The target is a DUF4286 domain-containing protein from Odoribacteraceae.

Target sequence: MRFIYNTTFSIDENIAEEFIQVIRGGYIAYLKGKNLCNDILFTRVMIREGEGLSLSLQLIFPSAEEYSIFIENYKDRLLHMLVDVFGENLLYFSTTLEEIE

Starting minibinder: SDEERRRNLREFEELRKSLKELIKNEEDPAVFKIFKGRLEKFEKAFAAAKAGGDVGGMRRVVGTARAFLAFSLLIQKNDKAERERARNQ

Co-folded model of the target and the binder:
Amino acid sequence: MRFIYNTTFSIDENIAEEFIQVIRGGYIAYLKGKNLCNDILFTRVMIREGEGLSLSLQLIFPSAEEYSIFIENYKDRLLHMLVDVFGENLLYFSTTLEEIE
Amino acid sequence: SDEERRRNLREFEELRKSLKELIKNEEDPAVFKIFKGRLEKFEKAFAAAKAGGDVGGMRRVVGTARAFLAFSLLIQKNDKAERERARNQ
């Protein structure tokens, strides 16, 4: 029974390269080093051209235990670090999903 | 322009030095390996843009490396604080 923490980011195209490198090289790499997730998907949401860039980061946890550790210890810190780097222009929405077996 | 090109060269060298210091100070082997791999990718991308005369590409690598450094310093500071709290328990 897996748990998914999905965050969708809406960002300006003029910061896209910086943001993607920070997520791929920093955020994802950091979480892989903590061994909490058994998979991570970082994807572009396919939307109309000219409406900015929408990116989805899905963190997949093997159990409620790893998920709870992430929520309690890392979620807010990592988000605040992203806001510290990218400022008020960072728009996001998060959803928690439990796998139906 | 020649001025922008020279600015990018200076800024990347400063970032490269800062990234090397970040890596030197990293105590977690998994994070160390990740930071080292990212530095190597930035060096390769910058060298390719420089060799191609792509001043815009050089500026983009500087920008991405700067954002990565800023975020990675926060990671390192947070991990240090976490280890200190664990030690004081």

All structures here are computer models, and every effect on binding is predicted from them rather than measured.

Round 1 mutates the binder's Ile34 to Tyr on helix 2, plus Phe68 to Leu and Ala70 to Ile on helix 3. The original residues rest against the target's Ala29, Gly25 and Val85, respectively. The result is a predicted loss, so the start stays the best design so far. The variant has no reliable placement on the target, and the three effects can't be separated.

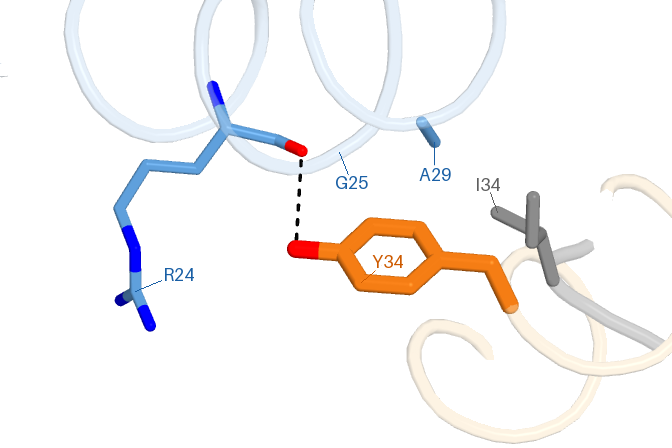
Ile34 to Tyr near target Arg24, Gly25 and Ala29, with the old side chain gray, the new one orange and target residues blue. In every panel, a dashed line is a polar contact in that particular model; a bond that most other predictions lack is treated as absent in the text.

Round 2 changes Arg60 to Asn, Asp79 to Met and Glu82 to Val along helix 3. The old side chains form salt bridges with target Glu17, Lys34 and Arg77, in that order, and Asp79 also hydrogen bonds to target Tyr30. A large predicted loss follows. The new contacts are uncertain, but neutral replacements cannot form salt bridges, so lost charge pairing is a likely cause.

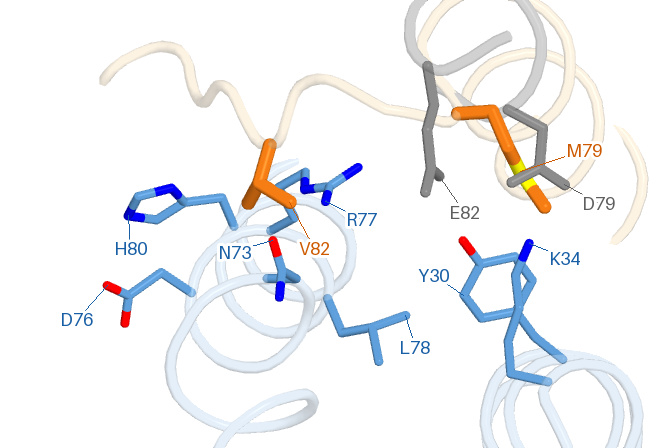
Glu82 to Val and Asp79 to Met, overlaid on the earlier pose near target Tyr30, Lys34 and Arg77.

Round 3 tries Ala30 to Leu on helix 2, where the alanine only grazes target Gly33. This gives a predicted loss. There may be little room for a larger side chain, though no dependable model of the complex shows that.

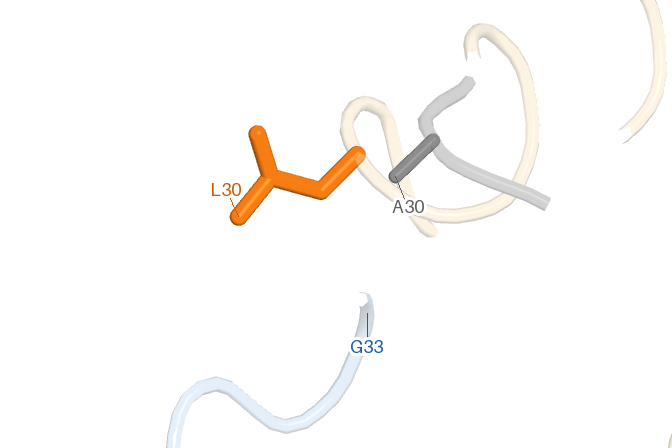
Ala30 to Leu beside target Gly33.

In round 4 the mutation is Ile75 to Tyr, at a helix 3 position nestled against target Gly26, Tyr30 and Met81. It comes out as a predicted loss. The binding geometry is unresolved, but a long ring with a polar tip plausibly fits this spot less well than a compact aliphatic group.

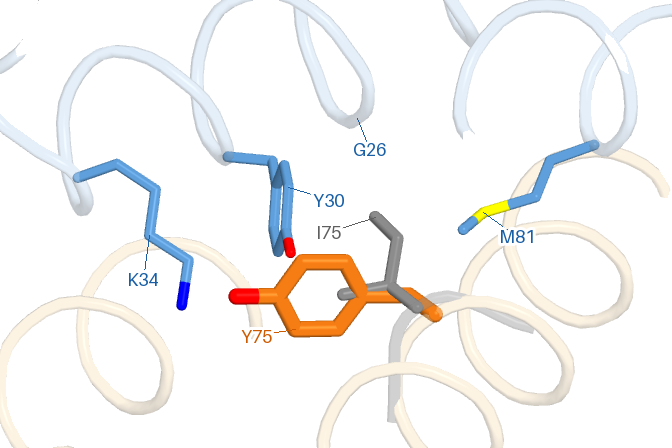
Ile75 to Tyr, superimposed on the earlier pose with target Gly26, Tyr30 and Met81.

Round 5 combines Ala30 to Thr, Arg38 to Tyr and Phe71 to Ile. Ala30 skims target Gly33, while Arg38, on helix 2, hydrogen bonds to target Gln21 and touches Gly25. Phe71 reaches from helix 3 into a patch formed by the target's Val22, Gly26, Tyr27, Met81, Leu82 and Val85. The predicted loss is large, with no trustworthy pose. Isoleucine probably can't fill that mostly hydrophobic patch as the ring does, although the other mutations may contribute.

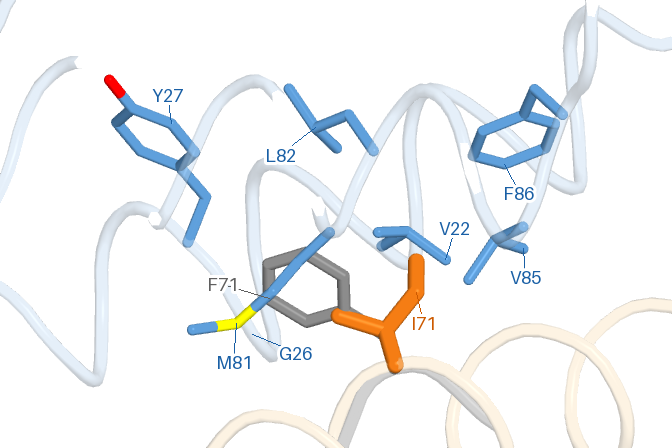
Phe71 to Ile, laid over the earlier pose among target Val22, Tyr27, Met81, Leu82 and Val85.

Round 6 changes only Ile34 to Phe, at the contact with target Ala29. It brings a large predicted loss, and the ring's position is uncertain. Both aromatics tried here appear in losing variants, which suggests they suit the site poorly. The contacts don't explain why round 1 loses less.

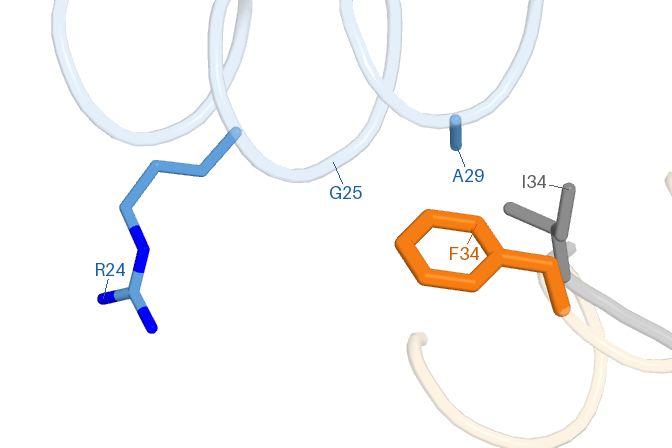
Ile34 to Phe, overlaid on the earlier pose by target Arg24, Gly25 and Ala29.

Round 7 takes Asn78 to Glu on helix 3, where the asparagine leans on target Arg77. The prediction is essentially unchanged, and the mutation isn't kept. Glu78 still touches the arginine but makes no salt bridge with it, which may be why the opposite charge adds nothing.

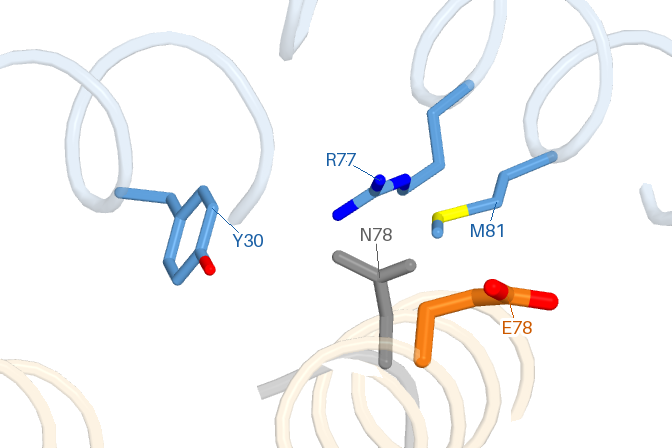
Asn78 to Glu with target Tyr30, Arg77 and Met81.

Round 8 makes Ile34 to Val, Phe71 to Met and Asp79 to Met. On the target, Ile34 meets Ala29, Phe71 fills the patch around Val22 and Met81, and Asp79 pairs with Tyr30 and Lys34. Together they produce a large predicted loss. No credible pose emerges, so reduced packing and the missing carboxylate are only suspects.

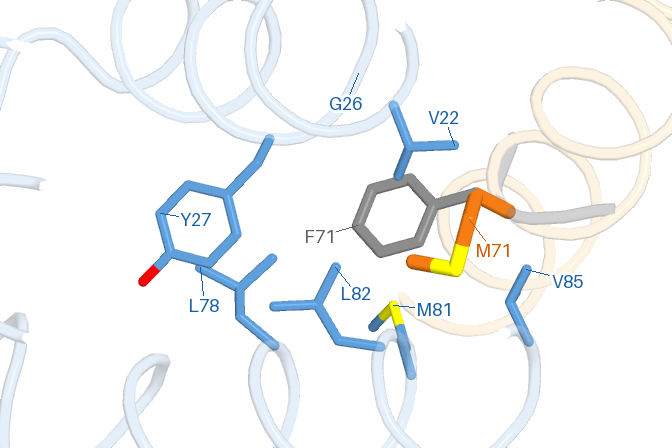
Phe71 to Met, superimposed on the earlier pose among target Val22, Tyr27, Met81 and Val85.

Round 9 tests Leu74 to Ile on helix 3, where the leucine lies against target Met81 and Asp84. The outcome is a large predicted loss, without a reliable structure to inspect. Since these side chains are isomers, shape is the likely issue: isoleucine branches next to the backbone, which changes its reach and is somewhat less favorable in a helix.

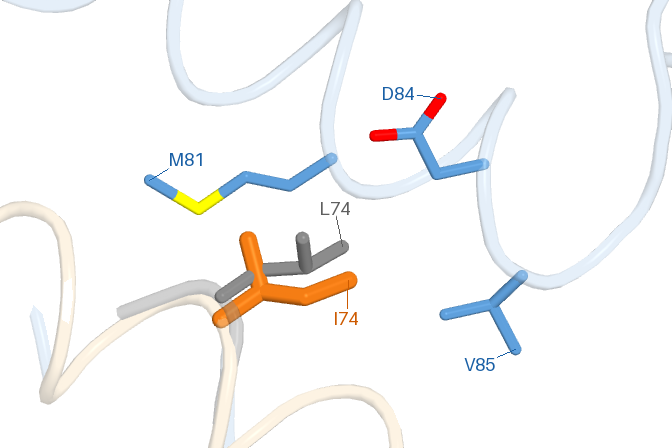
Leu74 to Ile next to target Met81, Asp84 and Val85.

Round 10 mutates Phe71 to Tyr, Ile75 to Gln and Asp79 to Val. Phe71 occupies the target's hydrophobic patch, Ile75 touches its Gly26, Tyr30 and Met81, and Asp79 engages its Tyr30 and Lys34. Here too there is a large predicted loss and no clear placement. The set puts polar groups into nonpolar contacts and a nonpolar group into a charged one, and either mismatch could be costly.

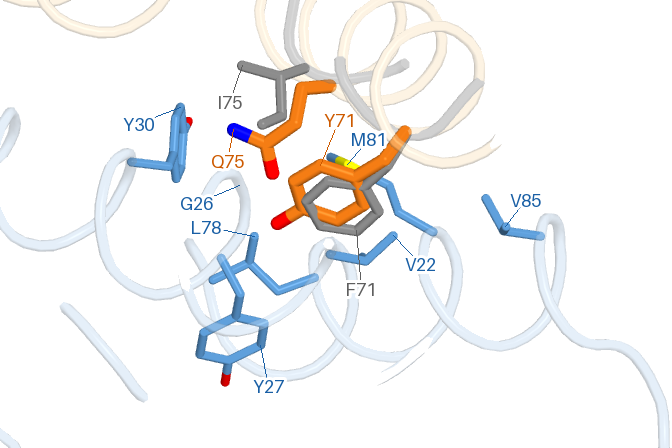
Phe71 to Tyr and Ile75 to Gln, laid over the earlier pose with target Val22, Tyr27, Tyr30 and Met81.

Round 11 changes Glu82 to Asp, at the salt bridge with target Arg77. This yields a predicted gain over the start and becomes the best design so far. Asp82 keeps the same bridge, so the contacts alone don't explain the difference. Perhaps the shorter side chain gives up less freedom when it pairs.

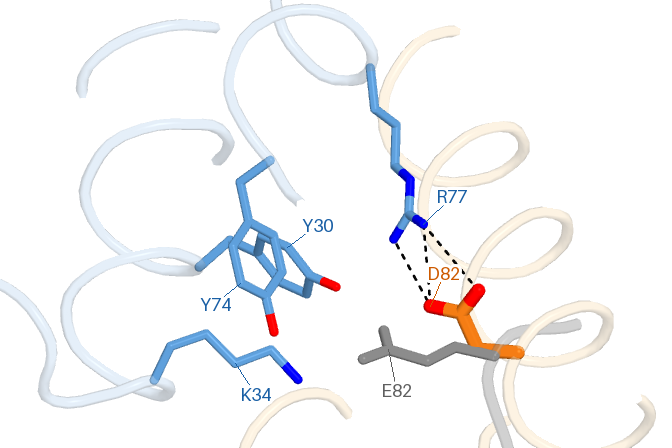
Glu82 to Asp near target Tyr74 and Arg77.

Round 12 adds Phe68 to Tyr, where the original ring lies over target Gly25. The predicted gain is large, and Tyr68 joins Asp82 in the best design so far. The tyrosine covers target Gly25 and Gly26 and hydrogen bonds to the Gly25 backbone. Glycine leaves the main chain accessible, so a flat ring carrying a hydroxyl probably suits this surface especially well. Elsewhere, binder Asp28 gains a salt bridge to target Lys34 and binder Asn78 reaches target Met81, while binder Arg38 loses its contact with Gly25.

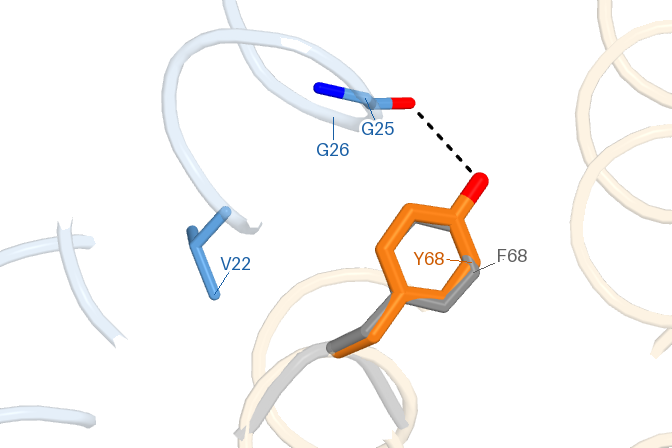
Phe68 to Tyr with target Val22, Gly25 and Gly26.

Round 13 tries Ile34 to Leu, Arg38 to Lys and Leu74 to Pro, whose current target partners are Ala29, Gln21 and Met81, respectively. Against the best design so far, this is a large predicted loss, and the complex can't be modelled with confidence. Proline lacks the backbone NH that a helix needs and may distort helix 3, though it isn't tested alone.

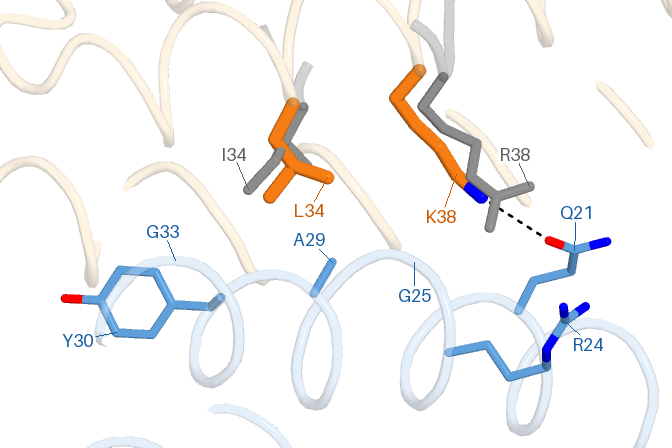
Ile34 to Leu and Arg38 to Lys near target Gln21, Arg24, Gly25 and Ala29.

Round 14 combines Ile34 to Leu, Ala70 to Ile and Asp79 to Glu. Ile34 touches target Ala29, Ala70 touches target Val85, and Asp79 holds target Tyr30 and Lys34. A large predicted loss results, even though each replacement keeps those partners. Other contacts disappear: binder Asp28 with target Lys34, binder Val31 with target Tyr30, and the packing of binder Arg60 against target Glu17. The binder's Arg38 and Lys41 also end up near the like-charged target Arg24. The reshaped side chains may be nudging the whole binder into a poorer position.

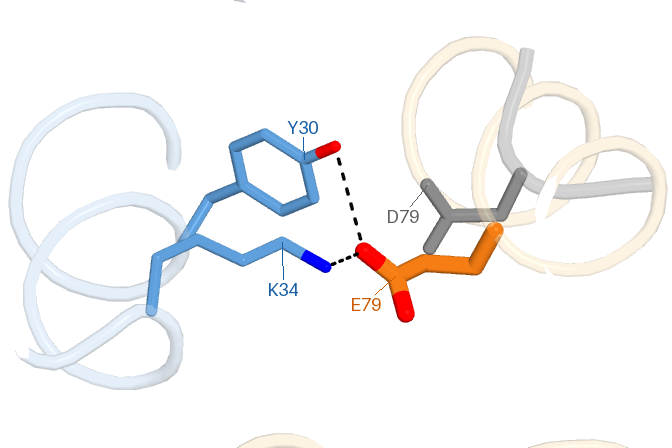
Asp79 to Glu beside target Tyr30 and Lys34.

Round 15 makes Val31 to Met, Asn78 to Ser and Asp82 to Glu. Val31, on helix 2, contacts target Tyr30. Asn78 hydrogen bonds to target Arg77 and rests against it and Met81, while Asp82 pairs with the same arginine. The prediction stays about level, so nothing is carried forward. Met31 still meets Tyr30, Ser78 retains only the hydrogen bond, and Glu82 keeps its salt bridge, while binder Asp28 loses its bridge to target Lys34. Undoing round 11 may be offset by the other mutations, or may matter less in this background.

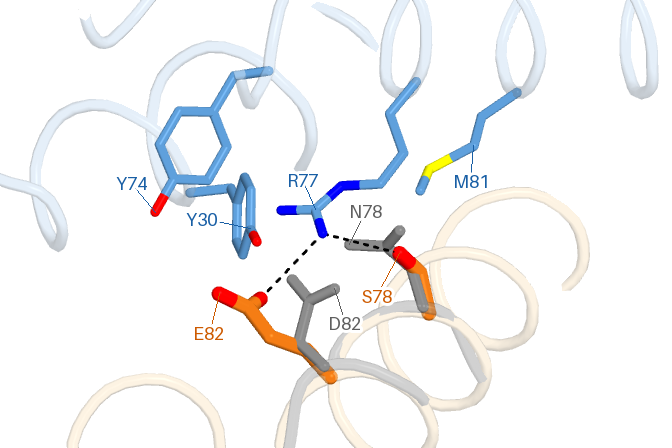
Asn78 to Ser and Asp82 to Glu with target Tyr30, Arg77 and Met81.

Round 16 changes Arg38 to Asn, Thr64 to Lys and Asn78 to Ser. Arg38 hydrogen bonds to target Gln21, Thr64 on helix 3 sits against target Glu17, Glu18 and Gln21, and Asn78 contacts target Arg77 and Met81. The set gives a predicted gain, and all three are kept. Asn38 and Ser78 preserve the hydrogen bonds to Gln21 and Arg77, Lys64 lies along Glu17 and Gln21, and binder Phe42 now touches Gln21. Target Lys34 loses its salt bridges to binder Asp28 and Asp79. Removing a positive charge near target Arg24 and adding one near the glutamates could help, but Lys64 shows no salt bridge and no single mutation can take the credit.

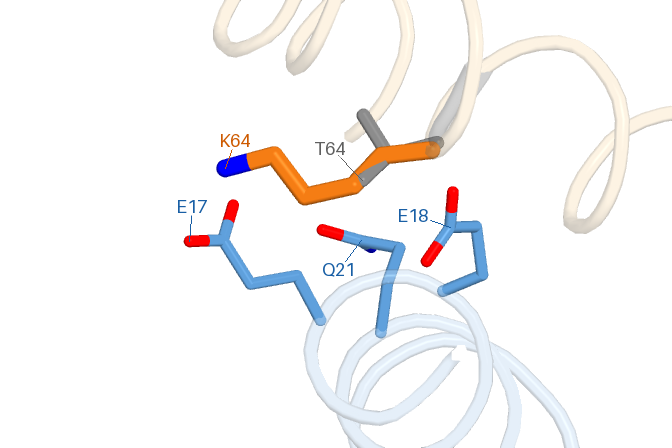
Thr64 to Lys near target Glu17, Glu18 and Gln21.

The best design overall carries Arg38 to Asn, Thr64 to Lys, Phe68 to Tyr, Asn78 to Ser and Glu82 to Asp. It shows a large predicted gain over the start, with a confidently modelled interface.

Final sequence: SDEERRRNLREFEELRKSLKELIKNEEDPAVFKIFKGNLEKFEKAFAAAKAGGDVGGMRRVVGKARAYLAFSLLIQKSDKADRERARNQ

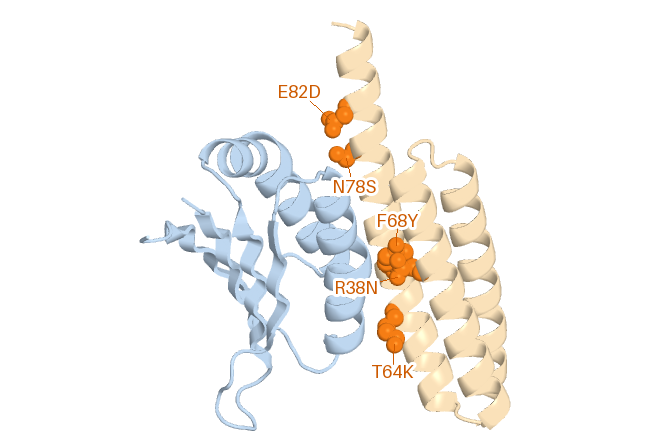
The whole final complex, with the target pale blue, the binder pale orange and side chains that differ from the start as orange spheres.

For this target, the predictions favor a closely fitted hydrophobic face on binder helix 3. That means Phe71 in the patch around target Val22, Tyr27, Met81, Leu82 and Val85, Leu74 against target Met81, and Ile75 against target Tyr30 and Met81. The clearest single improvement is tyrosine at binder position 68, which both covers target Gly25 and hydrogen bonds to its backbone.

Around that core, they favor polar partners: binder Arg60 for target Glu17, Asp79 for target Tyr30, and a short acid at 82 for target Arg77. Binder Asn38 and Lys64 by target Gln21, with Ser78 by target Arg77, are favored as a set. The evidence for binder positions 60, 71 and 79 also comes only from combined mutations.

The changes to avoid in the binder are aromatics at 34, leucine in place of Ala30, isoleucine or proline at 74, tyrosine at 75, and stripping the charges from 60, 79 and 82 together. Even conservative swaps need checking, since they can keep their own contacts while the predicted fit worsens elsewhere.